Designing a minibinder against the N-terminal Ras-GEF domain of mouse Son of sevenless homolog 1

A surface that mixes oily and polar groups poses a chemical problem: a binder has to cover the nonpolar parts without stripping water from polar groups and leaving them unpartnered. The largely helical site considered here, on the N-terminal Ras-GEF domain of mouse Son of sevenless homolog 1, set phenylalanines and aliphatic residues among threonines and charged side chains.

Target sequence: GIPIIKAGTVLKLIERLTYHMYADPNFVRTFLTTYRSFCRPQELLSLLIERFEIPEPEPTEADRIAIENGDQPLSAELKRFRKEYIQPVQLRVLNVCRHWVEHHFYDFERDADLLQRMEEFIGTVRGKAMKKWVESITKIIQRKK

Starting minibinder, 82 residues: DKYIIYFLLFQAPVYVKEKGNFTAEDLRKEIEIEKEKFKNADEKTRKTVDEIVKILYEAIKDFEKNGLTFEEFVFNVFRKLQ

Co-folded model of the target and the binder:
């Protein structure tokens, strides 16, 4: 069987692969070329989808106090969190998906269910910032079929 | 984490593969280039880099001896990393 690394280690690799602060195209390329030694394609897709679905924080006592004092409310801080963390991570996930279908389409040729899951995931993605990426990935998949 | 450092160093074998001639000489050359990027890293990181580079060189010797495919080389390195 294929050696399996710890689940926590795989999650750290996914975090590094989709890091909000910067894009790392060489890491993406290296990961997608070599990951099959420790991670199955079906598992990778599940992890990417999970990474895309980032939970939003709940209001804190500090948010309530800030509103009472006339300071910036949670909605402003939440908007910043979405802009600076959630959206960048989501775009990084889509970039990994694009590279995967564009340069490693053989995974999807070997497993029709994987392709169906990818198309289904991409089909659920909403948002103005995501629209260009979704269209690009969809076009690449149609071309590779 | 050693797996993140592994992927940073493994950019070298991937680059060699993409050039079209997957040779032990090119592998060693490109690994040294990637290793050099860590010369100013902290001691813990440099020790981890040295350990992974040693594993990569051992796998290159196995590759020279046995004529492995790229996929077999990757698996061999990952197994040694465990």
């Amino acid at each position: 069987g294929i050696p399996i690394i710890k689940a926590g280690t795989v999650l750290k690799l996914i975090e590094r692969l989709t890091y909000h602060m910067y894009a790392d195209p060489n890491f993406v390329r290296t990961f997608l070329t070599t990951y099959r030694s420790f991670c199955r394609p079906q598992e990778l897709l599940s992890l990417l989808i999970e990474r895309f679905e980032i939970p939003e924080p709940e209001p804190t006592e500090a948010d309530r106090i800030a509103i009472e004092n006339g300071d910036q409310p949670l909605s402003a801080e939440l908007k910043r969190f979405r802009k600076e963390y959630i959206q960048p991570v989501q775009l990084r996930v889509l970039n990994v998906c694009r590279h995967w279908v564009e340069h490693h389409f053989y995974d999807f040729e070997r497993d029709a269910d994987l392709l169906q899951r990818m198309e289904e995931f991409i089909g659920t993605v909403r948002g103005k910032a995501m629209k260009k990426w979704v269209e690009s990935i969809t076009k690449i998949i149609q071309r590779k079929k | 984490d050693k797996y993140i450092i592994y992927f940073l160093l493994f950019q070298a074998p991937v680059y060699v593969k993409e050039k079209g001639n997957f040779t032990a000489e090119d592998l060693r050359k490109e690994i040294e280039i990637e290793k050099e990027k860590f010369k100013n890293a902290d001691e813990k990181t440099r020790k981890t880099v040295d350990e992974i580079v040693k594993i990569l060189y051992e796998a290159i010797k196995d590759f020279e001896k046995n004529g492995l495919t790229f996929e077999e080389f990757v698996f061999n390195v990952f197994r040694k990393l465990q």

All structures and binding outcomes were computed, and none was measured. Each mutant was made from, and compared with, the best design so far, called the incumbent. Mutations always refer to the binder.

1. K37Y replaced a lysine on helix 2 that had no steady contact with the target. The model predicted greatly impaired binding, and the starting design stayed. The tyrosine made no steady contact either. Elsewhere, binder L8 settled against target F27, while binder Y3 left target L13 and binder F78 left target I5. An indirect effect through the fold was possible, but the contacts did not explain so large a loss.

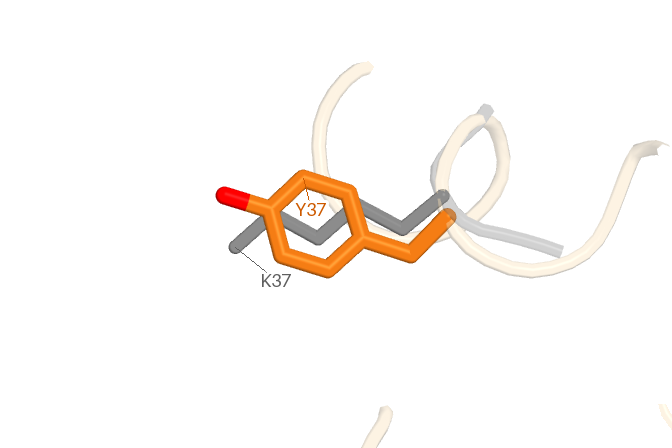
Close-up of K37Y, with the old side chain gray and the new one orange; target residues, blue in close-ups, are too distant to be drawn here. Here and below, any dashes link polar atoms that lie close in one sampled model; some don't hold up in repeat predictions, and the text doesn't count them.

2. Q82V changed the binder's last residue, which grazed target P3 and I5. Predicted affinity stayed about level with the incumbent's, and the mutation was not kept. Valine brushed target P3, I4 and I5, and binder L8 gained contact with target F27. Such glancing contacts probably contributed little with either side chain.

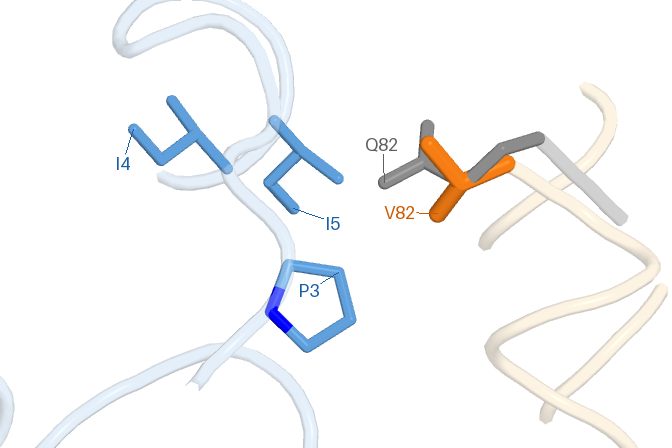
Q82V beside target P3, I4 and I5.

3. Q11L replaced a helix 1 glutamine that lay against target N26 and T30. Following this mutation, predicted binding was sharply reduced, so glutamine stayed. The mutant could not be placed reliably on the target. A polar amide plausibly suited these polar neighbors better than a branched hydrocarbon did.

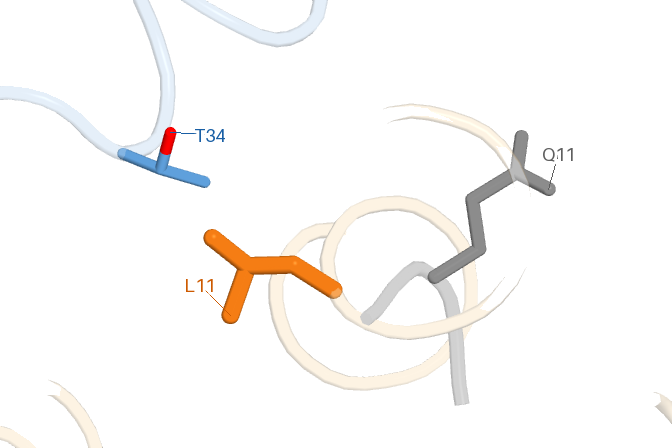
Q11L with target T34, the old binder laid onto the new pose.

4. F70Q replaced a helix 4 phenylalanine that rested on target T33. It was a large predicted loss for binding and was discarded. No dependable binding geometry emerged. The ring may have supported the binder's own helical packing as well as the interface, a role that polar glutamine would fill poorly.

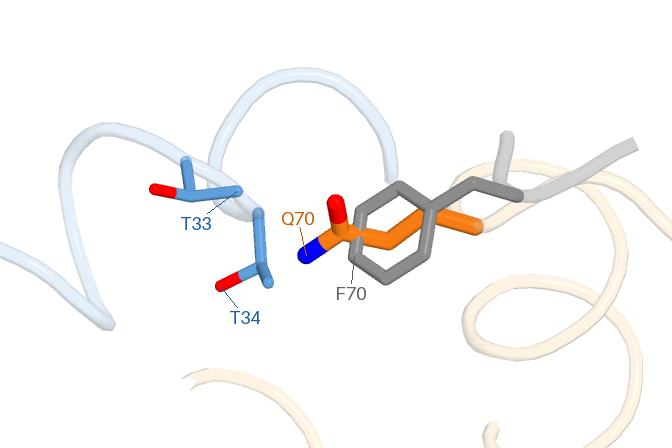
F70Q near target T33 and T34.

5. I5L/F7M/L8Y altered helix 1. Binder I5 had no steady target contact, F7 lay against target L13, F27, T30, F31 and F38, and L8 only skimmed target R16 and F27. The model predicted improved binding, and this mutant became the incumbent. L5 remained off the interface, and M7 kept all of the phenylalanine's partners except L13. Y8 packed against target R16 and F27 and hydrogen-bonded to R16 and D24. Tyrosine probably suited this boundary by offering both a ring and a hydroxyl, while flexible methionine could adapt to the aromatic cluster. This comparison alone could not divide the credit.

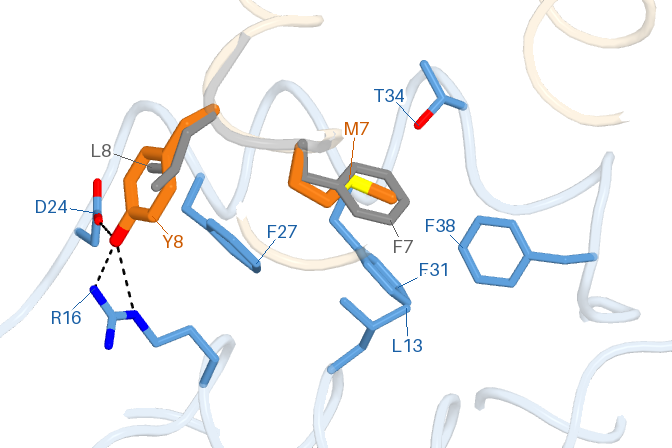
F7M and L8Y among target L13, R16, D24, F27, F31, T34 and F38.

6. Y3L/Q11R/V74N changed residues across the interface: Y3 had touched target I5, T9 and L13, Q11 target N26 and T30, and V74 target T34. Predicted affinity sank far below that of the incumbent, which was retained. The mutant's placement was uncertain. Losing a ring, adding a charge or making a nonpolar contact polar could each have been responsible.

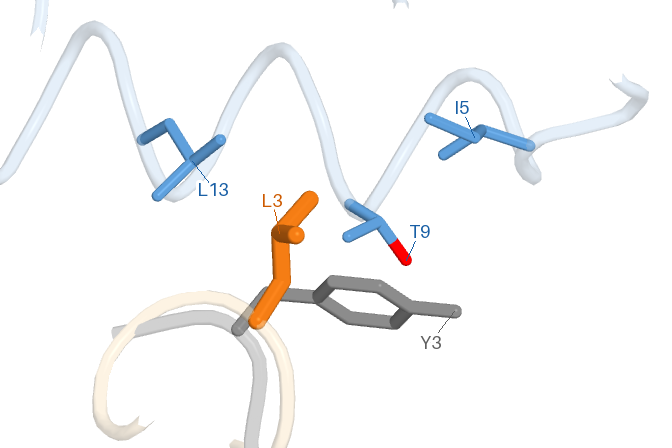
Y3L with target I5, T9 and L13.

7. D1Y/I4M replaced binder D1, which lightly touched target T9 and K12, and binder I4, which leaned on target R16. Following these mutations, computed binding was greatly reduced, and neither was kept. The model gave no trustworthy complex. Removing an acid near a lysine or losing isoleucine's compact shape might have mattered, but the two were not separated.

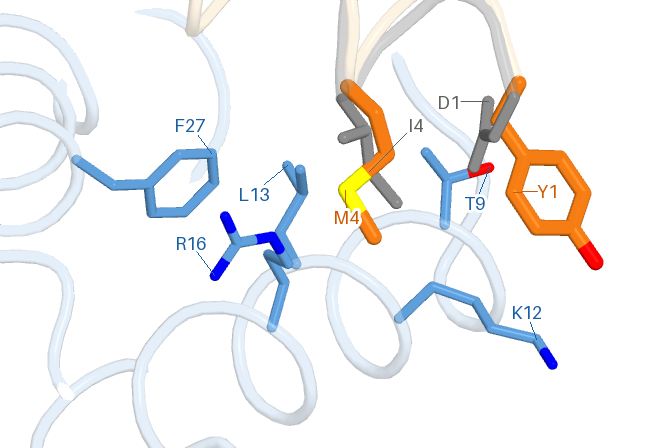
D1Y and I4M with target T9, K12, L13, R16 and F27.

8. Y8N/Q11S shortened two side chains: Y8, which engaged target R16, D24 and F27, and Q11, which met target N26 and T30. The pair was a predicted loss for binding and was dropped. N8 only grazed target R16 and F27, without the tyrosine's hydrogen bonds, and S11 only grazed target R29 and T30. Binder Y3 also lost target I5. Polarity apparently did not suffice without the length to reach the surface.

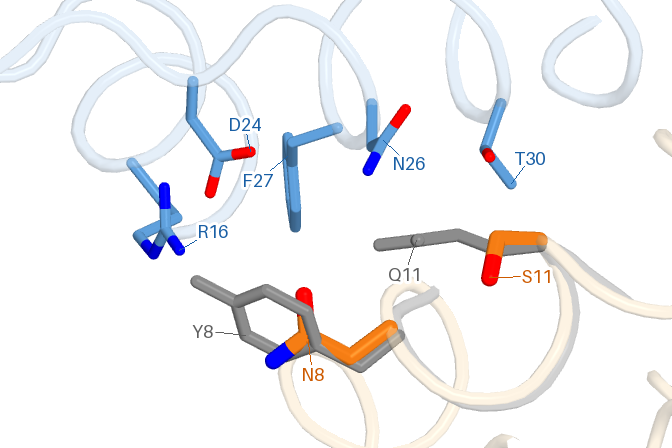
Y8N and Q11S with target R16, D24, N26, F27 and T30.

9. Y8W exchanged only the tyrosine, with its hydrogen bonds to target R16 and D24 and its packing against R16 and F27. The model predicted impaired binding, so tyrosine stayed. Tryptophan rested against D24 alone and made neither hydrogen bond. Binder Q11 lost target N26, and the salt bridge from binder E18 to target R29 disappeared. The position seemed to need tyrosine's particular shape and hydroxyl, which a larger aromatic could not supply.

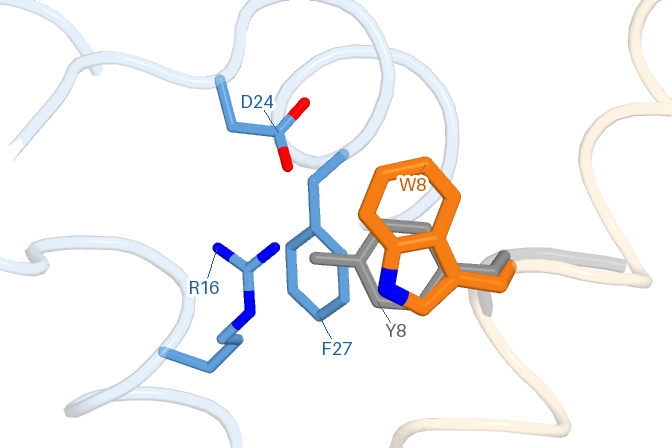
Y8W with target R16, D24 and F27.

10. I4Q/V74Y/F75N replaced binder residues that touched target R16, T34 and P3, respectively. Modelled affinity fell far below the incumbent's, and the set was rejected. With no reliable docking arrangement, new contacts could not be assigned. Turning two hydrophobic residues into amides while enlarging a third may have disturbed both contacting helices.

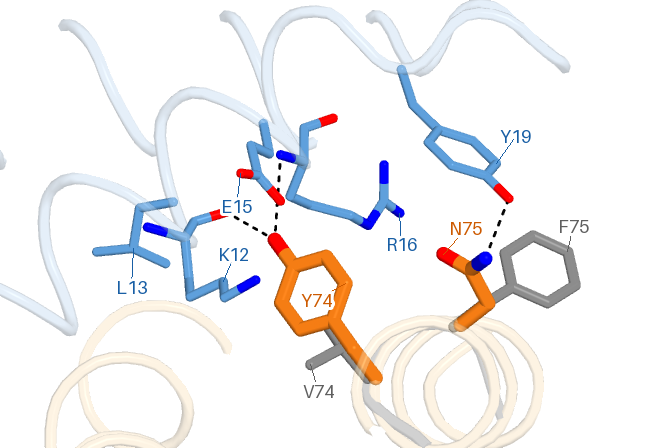
V74Y and F75N with target K12, L13, E15, R16 and Y19, the old binder laid onto the new pose.

11. V14N replaced a helix 1 valine seated on target T30 and T33. Following this mutation, predicted binding was greatly reduced, and valine stayed. Asparagine touched T33 and formed a hydrogen bond to it, but both it and binder Q11 lost T30. Binder I4 gained target L13, and binder F10 gained target T30. The new hydrogen bond probably failed to repay the cost of dehydrating an amide and giving up nonpolar packing. Threonine carries a methyl group as well as a hydroxyl, so it need not prefer a polar partner.

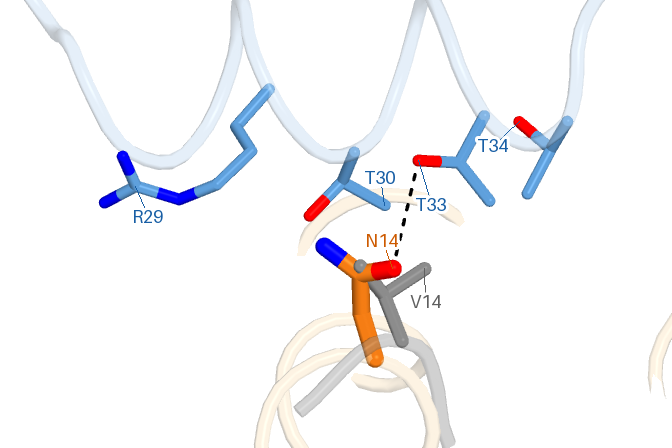
V14N with target R29, T30, T33 and T34.

12. V14I/I60Y enlarged that same valine over target T30 and T33 and changed a helix 3 residue with no steady target contact. The pair was a slight predicted gain for binding and became the incumbent. I14 kept both threonines, while Y60 stayed off the interface. Binder I4 and M7 gained target L13 and binder Y6 gained target T34, whereas binder Q11 lost target T30 and binder F70 lost target T33. This looked like a small resettling of the interface, attributable to either mutation or both.

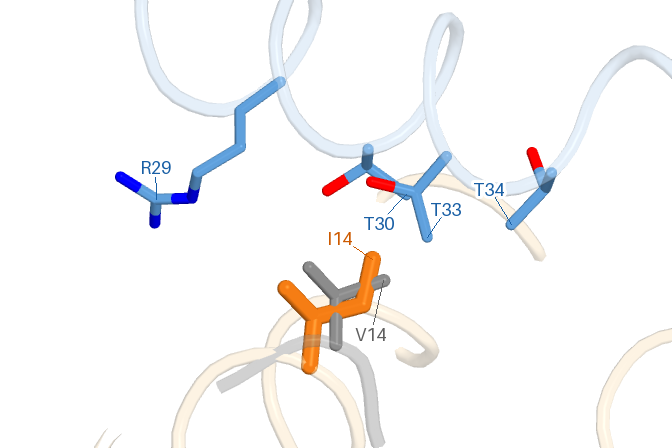
V14I with target R29, T30, T33 and T34.

13. M7N/Q11S replaced M7, which contacted target L13, F27, T30, F31 and F38, and Q11, which now met only target N26. The model predicted severely impaired binding, and the incumbent stood. No convincing bound position was found. A short amide was probably a poor match for the phenylalanine cluster, although the serine may have shared the blame.

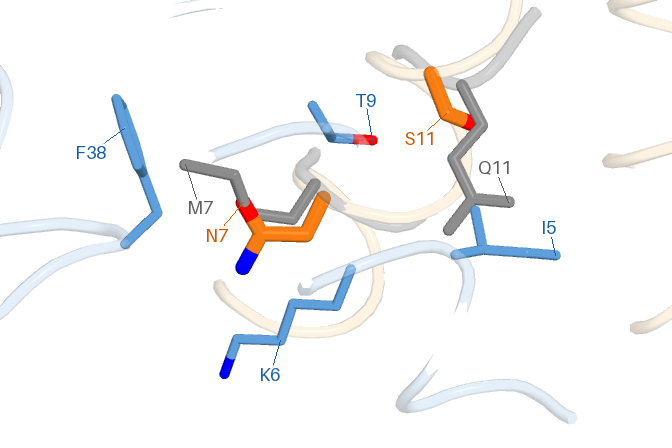
M7N and Q11S with target I5, K6, T9 and F38, the old binder laid onto the new pose.

14. F10M replaced a helix 1 phenylalanine lying on target T34. Predicted affinity rose above the incumbent's, and this mutant took its place. Methionine kept the T34 contact, binder Q11 regained target T30, and binder Q82 lost a contact with target P3. A slimmer, more flexible hydrophobic side chain may have let the helix sit better against the threonines.

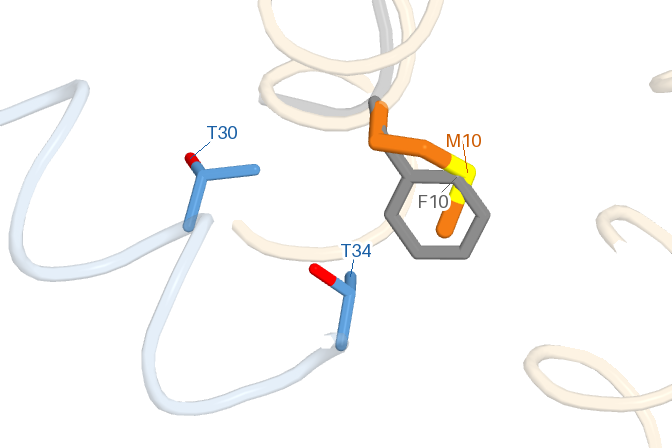
F10M with target T30 and T34.

15. Y3V/V74Y shrank binder Y3, which touched target I5, T9 and L13, and enlarged binder V74, which touched target T34. Following these mutations, computed binding was reduced, and neither was carried forward. V3 kept target T9 and L13 but missed I5, while Y74 covered target T33 and T34. Binder D1 gained a salt bridge to target K12, and binder F75 a backbone hydrogen bond with target S37. However, binder I4 lost target L13, and binder Y6 and M10 both lost T34. The bulky Y74 may have displaced its neighbors, or V3 may have been too short.

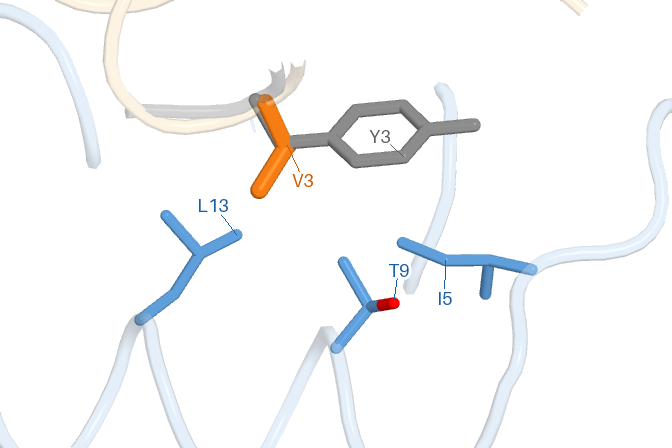
Y3V with target I5, T9 and L13.

16. I14V restored valine where isoleucine contacted target T30 and T33. It was a slight predicted gain for binding and gave a new incumbent. Valine held both threonines and added target R29. Binder Q11 regained target N26 and binder E18 packed against R29, while binder Y6 lost target T34 and binder M7 lost target L13. The smaller residue seemed to fit marginally better. This hinted that I60Y had supplied the gain in mutant 12, though the arrival of M10 could have changed the preference at position 14.

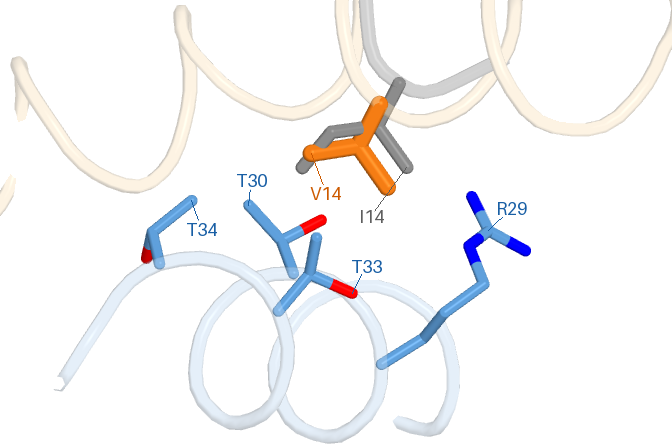
I14V with target R29, T30, T33 and T34.

17. I33E/F63L changed residues on helices 2 and 3, neither in steady contact with the target. Predicted affinity remained about level, so the incumbent was kept. Neither new residue engaged the target. Binder F78 and Q82 gained target I4, while binder M10, F75 and F78 lost target T34, S37 and P3, respectively. These indirect shifts apparently canceled out or mattered little.

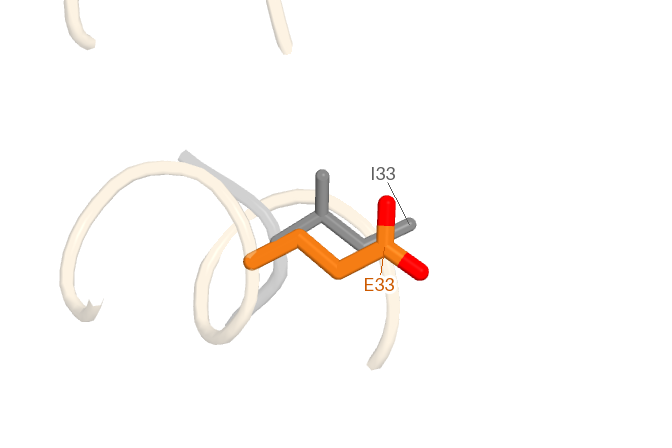
I33E, with no target residue near enough to be drawn.

18. M7F restored phenylalanine where methionine lay against target F27, T30, F31 and F38. The model predicted greatly impaired binding, so methionine stayed. The ring kept the target phenylalanines and reached target L13, as did binder Y3, but it lost T30. Farther along the helix, binder M10, V14 and E18 lost their packing against target T34, T30 and R29, respectively. The rigid ring probably shifted the helix on the surface. This single mutation showed a predicted advantage for M7, at least in this background.

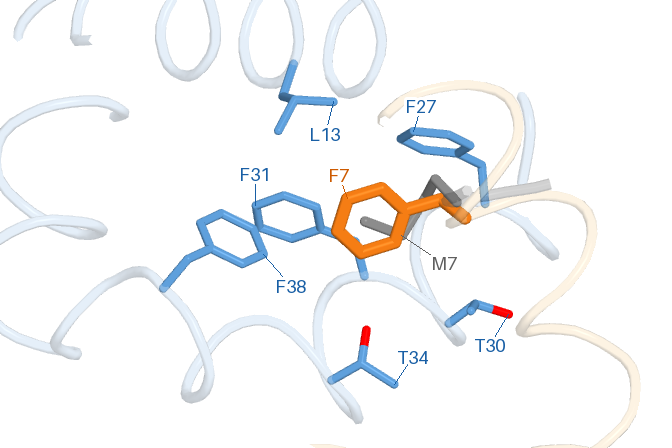
M7F among target L13, F27, T30, F31, T34 and F38.

The best design overall was mutant 16, which carried I5L/F7M/L8Y/F10M/I60Y relative to the start. It was predicted to bind far better than the starting design, and its interface was modelled with confidence.

Final sequence: DKYILYMYLMQAPVYVKEKGNFTAEDLRKEIEIEKEKFKNADEKTRKTVDEIVKILYEAYKDFEKNGLTFEEFVFNVFRKLQ

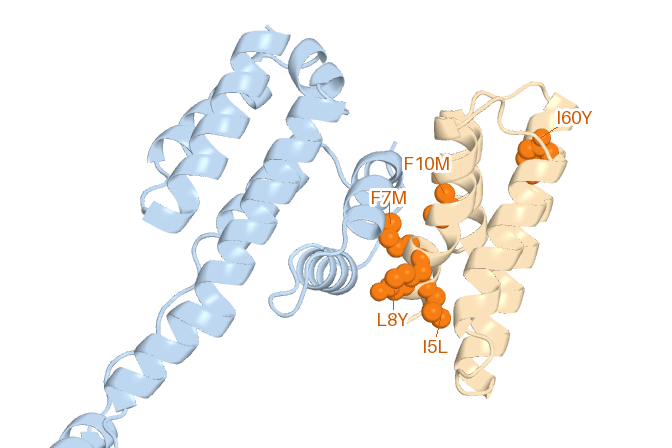
The whole final complex, with the target pale blue, the binder pale orange and the side chains that differ from the start as orange spheres.

The predictions favored an interface carried mainly by binder helix 1. Flexible methionine was preferred to phenylalanine both at position 7, against target F27, T30, F31 and F38, and at position 10, against target T34. Position 8 favored tyrosine, which in the final complex lay on target F27 and hydrogen-bonded to target R16. Position 11 favored glutamine beside target N26 and T30, and position 14 a small, branched hydrophobic residue over target T30 and T33. Binder E18 formed a salt bridge with target R29, although it was never varied.

Around this core, binder Y3 covered target I5 and T9, and binder I4 covered target L13 and R16. On helix 4, V74 met target T34, while F75 and F78 together covered target P3, I5, S37 and F38. The predictions favored leaving these aromatic and aliphatic residues in place, on weaker evidence, since they were changed only in combinations or, for F78, not at all. They also favored keeping F70 over glutamine and K37 over tyrosine, even though neither touched the target in the final complex. They disfavored short polar residues along the contact face of helix 1, leucine at position 11 and tryptophan at position 8, and they did not reward new hydrogen bonds that came at the expense of existing packing.